Designing a nanobody against a DUF4145 domain protein

The surface this nanobody covers is a polar, partly acidic helix end and the loop after it, flanked by a second loop and another helix. It belongs to a DUF4145 domain-containing protein from Monodopsidaceae. Every structure and binding effect here comes from computation, not measurement.

Target: MVKLGAAIAAIFKFLTSPTYAKNDYELAIKTSKDLEHLLEQEWGADGKGLHEKITWVQHSDSPLPDDLMRRMRFLATIRNKLIHDITYTRIEDRARFIETFERSKRELHAILVKRGKKPGPDCAIM

Starting nanobody: QVQLVESGGGLVQAEGSLRLSCLVSGDTSFDSFMGWYRQAPGKQREFVARINRSGIIDYADSVRGRFTISKDNSKKTLYLQMGSLQPEDTAVYYCRLSPYGAYWGQGTQVTVSS

This is the structural model for those sequences.
């Protein structure tokens, strides 16, 4: 396991088995904000919330795989239900929610790693 | 406050070159998503080039191989070196920075004559 100091990049914190909030509202809000920030900073996504940022990337020059977008929209939908649906007060399957979030982050990072290894513009090796 | 000021636009003949600059000022780190976009008359604003936070550079297919995005962290300036310019590159070019949501510059006109 990689040891990190107190001022840590979110990526390393995620990979070192982070402690998740016990409150489901806090968990859903923080995980959505984390994905929003990642999409904004690495894909240039724009929009008011996670669904809107996913849609921005979907219509961009570098769309994400469909299954990855679907998993992130699942997370966004749960967060929105907690906020807006009076009858939805808990995440029914918290372990699945966390696993889906972690899987989504791992896949986003894997895409970035592959892109960082691509040859520069106008490369003939394609 | 974060402010972006583009410069370097102008009139240039086809096959010519220009370098656009975007000076970033204000209380922000210079490690956020940065990009260049353009809008030709009657068209939607379109992506040109970007450097993401991880330092990965991407280009629109229409400019790949002709344009080069770069930045100078010490000067807090983003650059777009444009070569082999064609009339279809005529547009207002905008710099974008995304520390919290998107900040845009005022735009600089690039006009490429035949």
């Amino acid at each position: 396991m990689v040891k990190l100091g107190a001022a840590i990049a979110a990526i390393f914190k995620f990979l070192t088995s982070p402690t998740y909030a016990k409150n489901d509202y806090e968990l859903a809000i923080k995980t959505s904000k984390d994905l929003e920030h990642l999409l904004e900073q690495e894909w240039g996504a724009d929009g008011k919330g996670l669904h809107e940022k996913i849609t921005w990337v979907q219509h961009s020059d570098s769309p994400l795989p469909d299954d990855l977008m679907r998993r992130m929209r699942f997370l966004a939908t749960i967060r929105n239900k907690l906020i807006h649906d009076i009858t939805y007060t808990r995440i029914e399957d918290r372990a699945r929610f966390i696993e889906t979030f972690e899987r989504s982050k791992r896949e986003l990072h894997a895409i970035l790693v592959k892109r960082g290894k691509k040859p520069g513009p106008d490369c003939a090796i394609m | 406050q974060v402010q972006l000021v583009e410069s370097g636009g102008g009139l240039v003949q086809a096959e010519g070159s220009l370098r656009l600059s975007c000076l970033v000022s204000g209380d922000t780190s210079f490690d956020s998503f940065m990009g260049w976009y353009r809008q030709a008359p009657g068209k939607q604003r379109e992506f040109v080039a970007r450097i993401n936070r991880s330092g990965i550079i991407d280009y629109a297919d229409s400019v790949r191989g002709r344009f080069t995005i770069s930045k100078d962290n010490s000067k807090k300036t983003l650059y777009l070196q444009m070569g082999s310019l064609q009339p279809e590159d005529t547009a207002v070019y905008y710099c974008r920075l995304s520390p919290y949501g998107a900040y845009w510059g005022q735009g600089t006109q690039v006009t490429v004559s035949s």

Numbering runs sequentially along each chain, without an antibody scheme. The nanobody's CDR1 lies against target Gln41, CDR2 reaches from target Glu42 to Asp61 and Arg115, and CDR3 meets target Glu40 and Gly44. All changes are to the nanobody, and each mutant is compared with the parent, the best design up to that point.

What happens with lysine in place of Arg96, at the base of CDR3?

Prediction: The mutant scores above the parent and replaces it. Lysine keeps arginine's hydrogen bond to the backbone of target Gly44 and adds a salt bridge with target Asp46. That charge pairing probably outweighs the loss of framework Arg64's contact with target Pro121.

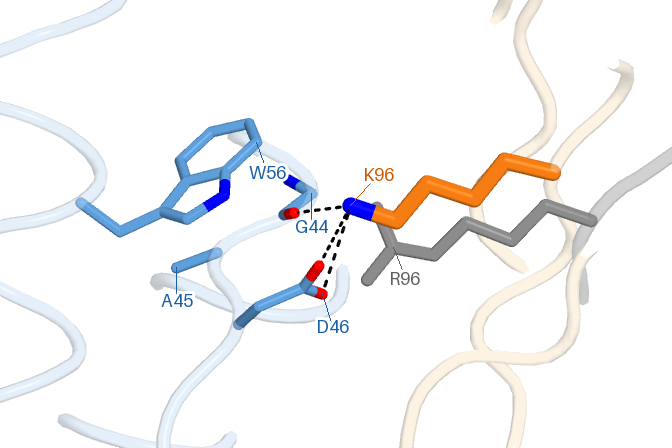
Lysine (orange) in place of Arg96 (gray), with target Gly44, Asp46 and Trp56 in blue. Throughout, dashed lines are the polar contacts of just the one model drawn; the description keeps to bonds found in a majority of the models.

How does CDR2 take alanine in place of Ser54?

Prediction: Binding becomes far less likely, by the model, which finds no reliable pose. Serine hydrogen-bonds to target Glu42 through both backbone and side chain. Alanine lacks only the hydroxyl, suggesting that this group matters greatly.

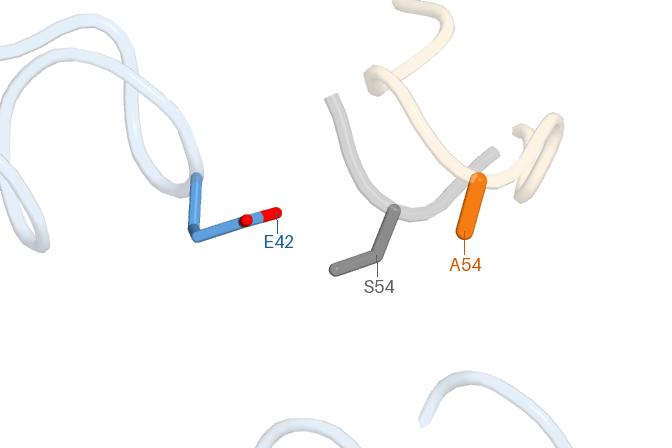
Alanine in place of Ser54, overlaid on the parent's pose near target Glu42.

What about leucine in place of Ser54?

Prediction: This mutant scores far below the parent, with no dependable placement. Leucine offers hydrocarbon to the carboxylate of target Glu42, which probably needs a polar partner.

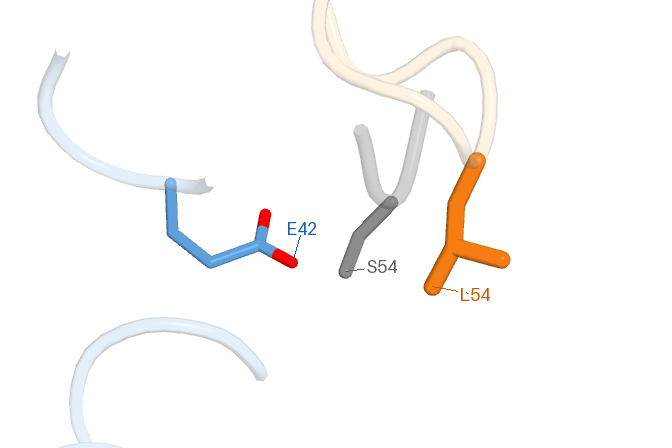
Leucine in place of Ser54, overlaid on the parent's pose near target Glu42.

And isoleucine in place of Ser54?

Prediction: Predicted affinity decreases sharply, and the pose is uncertain. Isoleucine branches closer to the backbone than leucine, but its side chain is equally unable to hydrogen-bond to target Glu42.

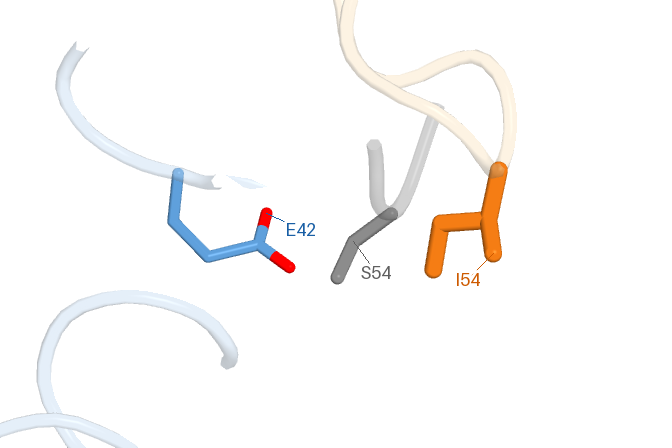
Isoleucine in place of Ser54, overlaid on the parent's pose near target Glu42.

What does aspartate do in place of Ser54?

Prediction: The mutant falls far below the parent and cannot be docked convincingly. Polarity alone seems insufficient: charged aspartate cannot donate serine's side-chain hydrogen bond, and it would repel target Glu42.

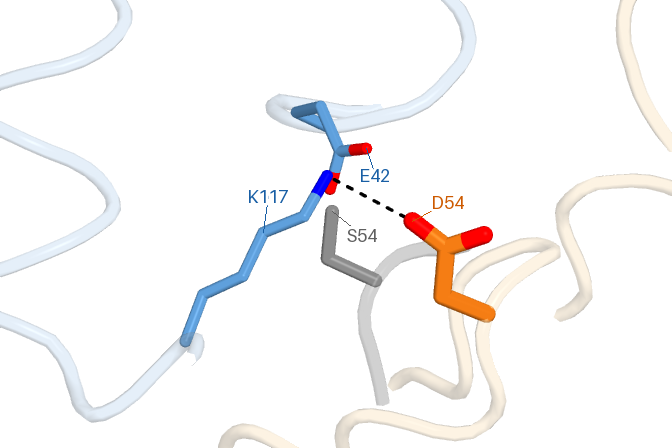
Aspartate in place of Ser54, with target Glu42 and Lys117.

How does CDR3 respond to proline in place of Ser98?

Prediction: Predicted affinity decreases steeply. Serine's backbone bonds to target Gln41, whereas proline, which has no amide hydrogen, only rests against target Glu40 and Gly44. The nanobody shifts, losing Lys96's salt bridge and the backbone bonds from Pro99 and Gly101. The rigid ring may distort the loop.

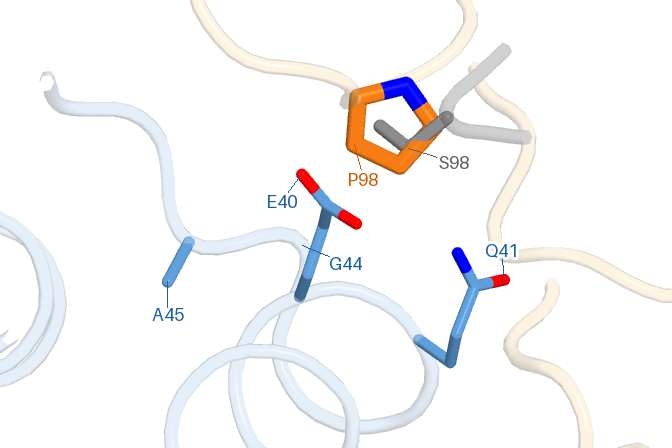
Proline in place of Ser98, with target Glu40, Gln41 and Gly44.

What follows from leucine in place of Lys96?

Prediction: By the model, the mutant is much less likely to bind, and no clear pose emerges. Leucine can supply neither the bond to target Gly44 nor the salt bridge with target Asp46, which plausibly explains the drop.

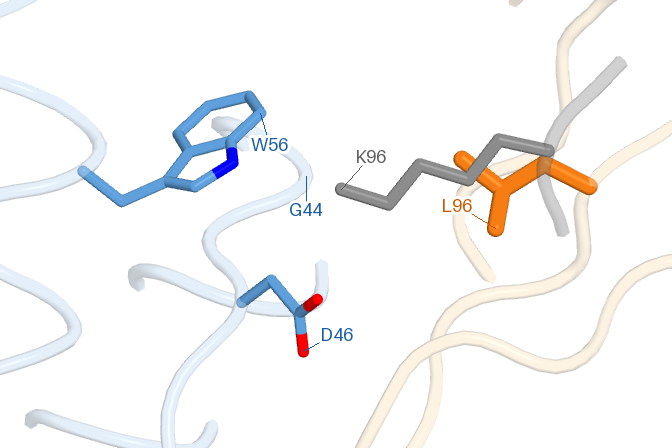
Leucine in place of Lys96, with target Gly44, Asp46 and Trp56.

What if CDR1 has tyrosine in place of Ser32 and serine in place of Phe33?

Prediction: The pair scores far below the parent, without a trustworthy pose. Ser32 only grazes the target, but Phe33 lies against target Gln41, Trp43 and Gly44. Losing that ring is a plausible cause, although tyrosine's bulk may contribute.

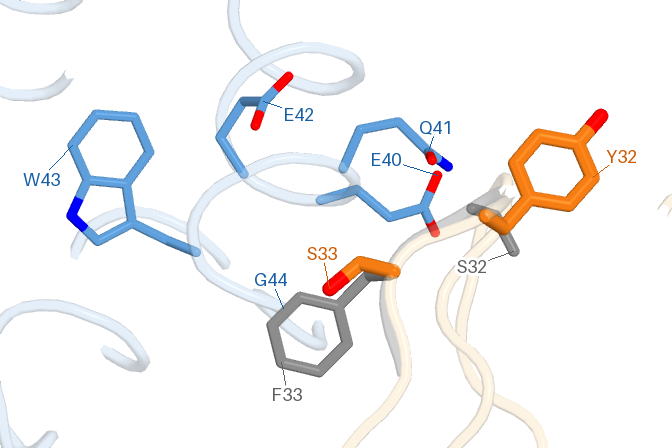
Tyrosine in place of Ser32 and serine in place of Phe33, overlaid on the parent's pose near target Gln41, Trp43 and Gly44.

How does the design fare with threonine in place of Phe33, proline in place of Arg50 and glutamate in place of Asp58?

Prediction: Predicted affinity decreases greatly, and the placement is unresolved. Besides the ring, the mutant gives up CDR2's Arg50, which pairs with target Asp61 and bonds to target Ser62. Asp58 only brushes target Arg115. No single change can be blamed.

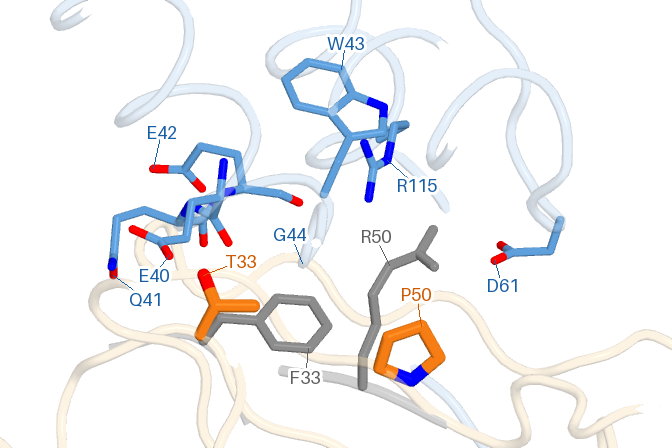
Threonine in place of Phe33 and proline in place of Arg50, overlaid on the parent's pose near target Gln41, Trp43 and Asp61.

What comes of threonine in place of Asn52 in CDR2 and serine in place of Pro99 in CDR3?

Prediction: The mutant scores far above the parent and takes over. Threonine still packs against and hydrogen-bonds to target Glu42, though asparagine's bond to that residue's backbone is gone. Ser99 loses proline's backbone bond to target Gln41, while neighbors Ser98 and Tyr100 gain contacts with target Glu40. CDR3 may sit better, but the two changes cannot be separated.

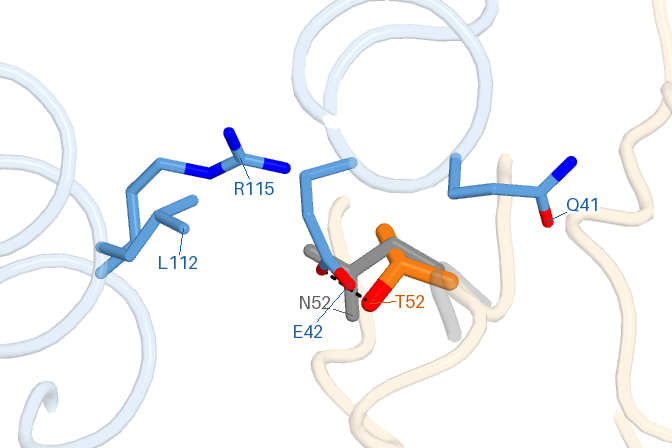
Threonine in place of Asn52, with target Gln41, Glu42 and Arg115.

What of serine in place of Phe33, glycine in place of Ser54 and aspartate in place of Ala102?

Prediction: Binding is far less likely, by the model, and no pose is convincing. The ring and the hydroxyl disappear together, and CDR3 gains a negative charge where alanine skims target Asp46. Any of these could hurt.

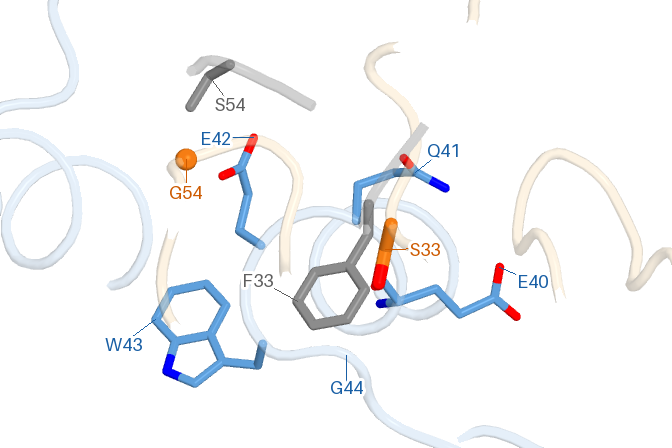
Serine in place of Phe33 and glycine in place of Ser54, with target Gln41, Glu42 and Trp43.

What happens with glycine in place of Ser32, lysine in place of Phe33 and arginine in place of Lys96?

Prediction: This combination scores well below the parent, with no settled pose. Lysine lacks the flat face that phenylalanine presents to target Gln41 through Gly44, and arginine earlier made no salt bridge with target Asp46. Glycine may also loosen CDR1.

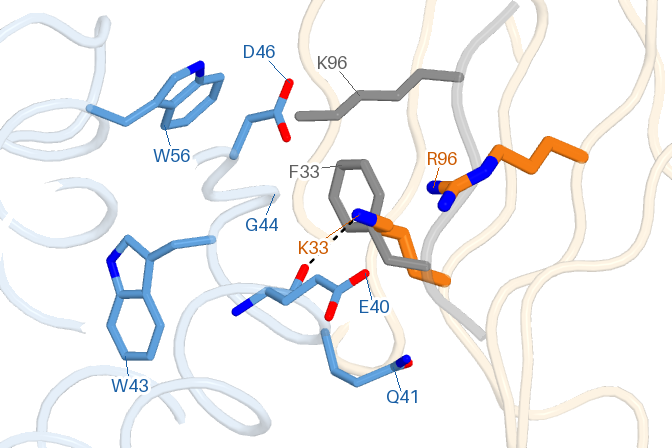
Lysine in place of Phe33 and arginine in place of Lys96, with target Gln41, Trp43, Gly44 and Asp46.

How about aspartate in place of Tyr59 in CDR2, tyrosine in place of Ser99 and asparagine in place of Tyr100?

Prediction: Predicted affinity increases, and this mutant becomes the parent. Asp59 comes just within reach of target Pro121, Tyr99 touches target Gln41 as lightly as serine does, and Asn100 loses tyrosine's backbone bond to target Glu40. These contacts do not explain the gain.

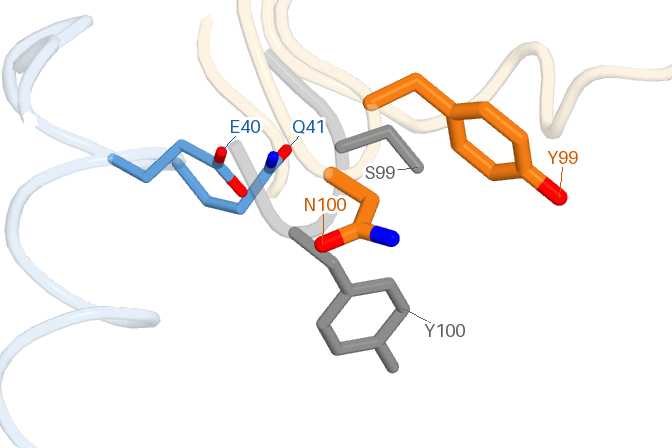
Tyrosine in place of Ser99 and asparagine in place of Tyr100, with target Glu40 and Gln41.

What results from asparagine in place of Thr52, arginine in place of Lys96 and tyrosine in place of Asn100?

Prediction: Together these reversions score far below the parent. Hydrogen bonds return between Asn52 and the backbone of target Glu42, Tyr100 and target Glu40, and Arg50 and target Ser62, but the salt bridge with target Asp46 goes. Its loss may contribute, and extra hydrogen bonds evidently guarantee nothing.

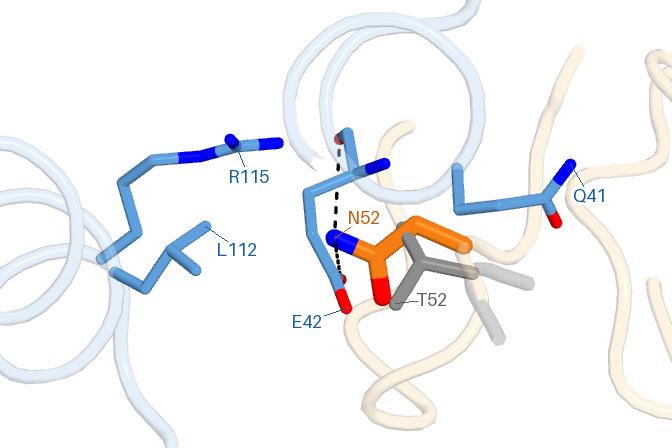
Asparagine in place of Thr52, with target Gln41, Glu42 and Arg115.

What is the effect of asparagine in place of Arg50, phenylalanine in place of Tyr99 and methionine in place of Gly101?

Prediction: Predicted affinity decreases markedly, and the pose moves. Asn50 escapes arginine's closeness to the like charge of target Arg115 but forfeits the salt bridge with target Asp61. Phe99 remains peripheral, and Met101 loses glycine's backbone bond to target Glu40, though Asn100 gains one. The changes at 50 and 101 both look costly.

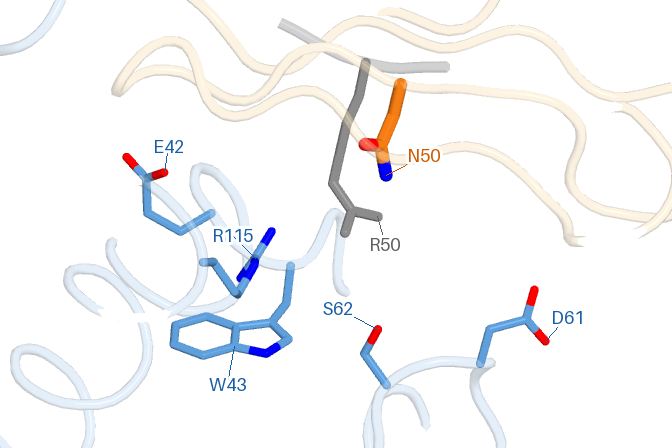
Asparagine in place of Arg50, with target Asp61, Ser62 and Arg115.

How does CDR2 take tyrosine in place of Thr52 and lysine in place of Gly55?

Prediction: The model makes this mutant much less likely to bind and cannot place it reliably. Tyrosine may be too large for threonine's spot against target Glu42. Gly55 has no lasting target contact, but its flexibility could help the loop turn.

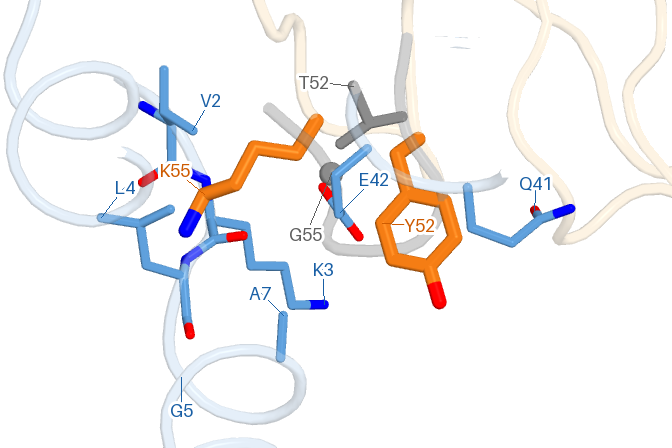
Tyrosine in place of Thr52 and lysine in place of Gly55, overlaid on the parent's pose near target Gln41 and Glu42.

What about serine in place of Arg53, isoleucine in place of Asp59 and asparagine in place of Gly101?

Prediction: The mutant lands far below the parent. Ser53 preserves arginine's backbone bond and packing with target Gln41, and Ile59 gives up only a faint contact. Asn101 loses glycine's bond to target Glu40, perhaps the main cost, even as Ala102 settles against target Asp46.

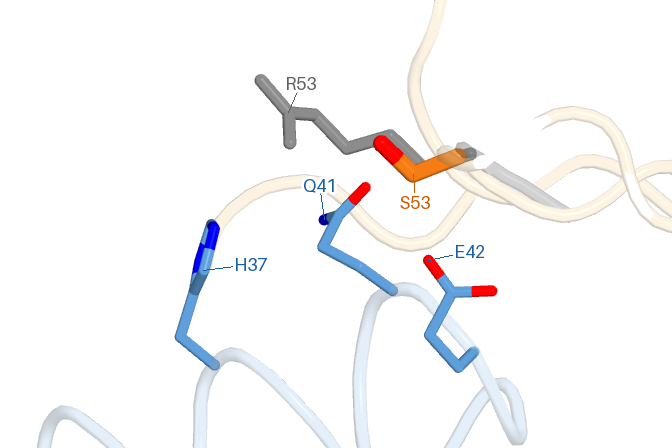
Serine in place of Arg53, with target His37, Gln41 and Glu42.

What follows from glycine in place of Ser32, aspartate in place of Ser54 and serine in place of Gly101?

Prediction: Predicted affinity decreases heavily, leaving no credible pose. Aspartate facing target Glu42 did this alone in an earlier parent, so little can be inferred about the other two changes.

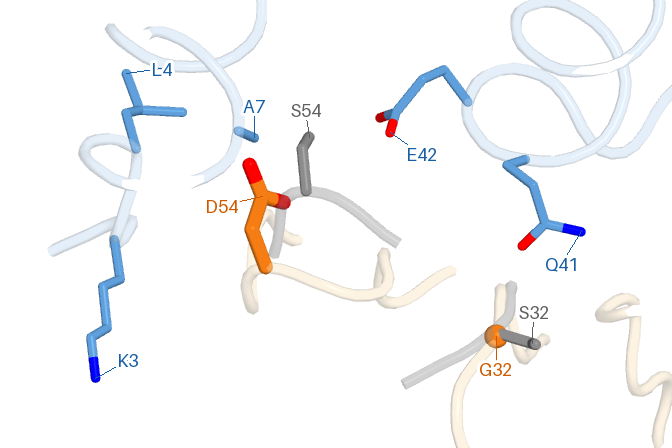
Glycine in place of Ser32 and aspartate in place of Ser54, overlaid on the parent's pose near target Gln41 and Glu42.

And histidine in place of Ser54?

Prediction: The mutant scores below the parent, which stays, but the drop is milder than with other replacements here. Histidine keeps both hydrogen bonds to target Glu42 and also packs against it. This suggests that a hydrogen-bond donor matters most, and that a small one fits better.

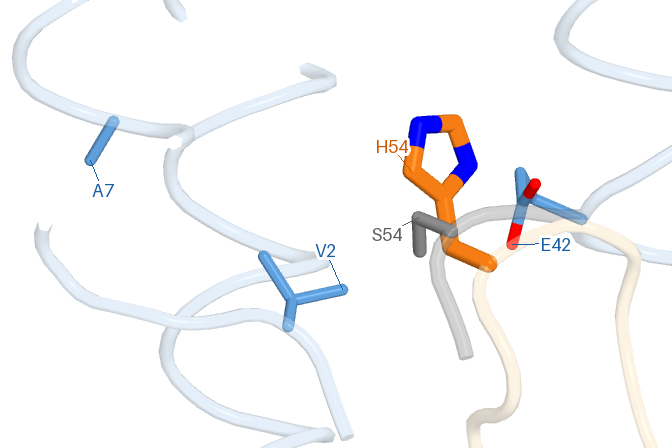
Histidine in place of Ser54, with target Val2, Ala7 and Glu42.

The best design overall carries Thr52, Asp59, Lys96, Tyr99 and Asn100. It scores far above the start, and its interface is modelled with confidence.

Final nanobody: QVQLVESGGGLVQAEGSLRLSCLVSGDTSFDSFMGWYRQAPGKQREFVARITRSGIIDDADSVRGRFTISKDNSKKTLYLQMGSLQPEDTAVYYCKLSYNGAYWGQGTQVTVSS

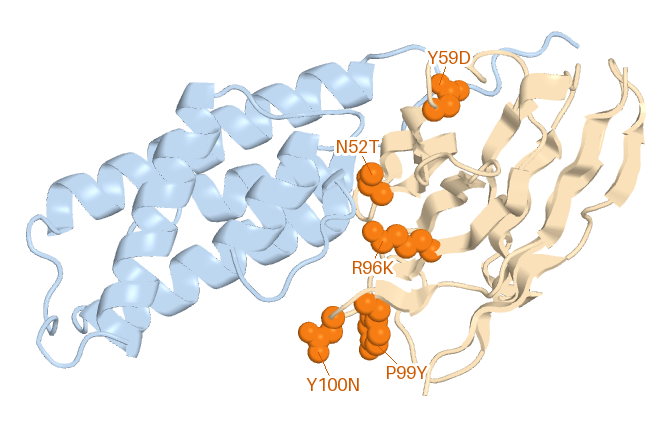
The final complex, with the target pale blue, the nanobody pale orange and side chains that differ from the start as orange spheres.

The predictions favor a binder that grips target Glu40 through Asp46. Single changes give the clearest guidance: a small donor, serine, at nanobody position 54 for target Glu42, lysine at 96 for target Gly44 and Asp46, and serine over proline at 98 beside target Gln41. Combined changes suggest, less firmly, an aromatic ring at 33 against target Gln41, Trp43 and Gly44, compact threonine at 52, arginine at 50 for target Asp61, and glycine at 101 for target Glu40. In the final model, nanobody Arg53 also bonds to the backbone of target Gln41, Phe47 rests on target Asp61, Ile56 covers target Leu112 and Arg115, and Asp58 pairs with that arginine.

The predictions disfavor nonpolar or acidic side chains at nanobody position 54, losing the positive charge at 96, and stiffening CDR3 at 98. Mutants that remove the ring at 33 or add bulk at 52 or 101 also fare poorly, though always alongside other changes.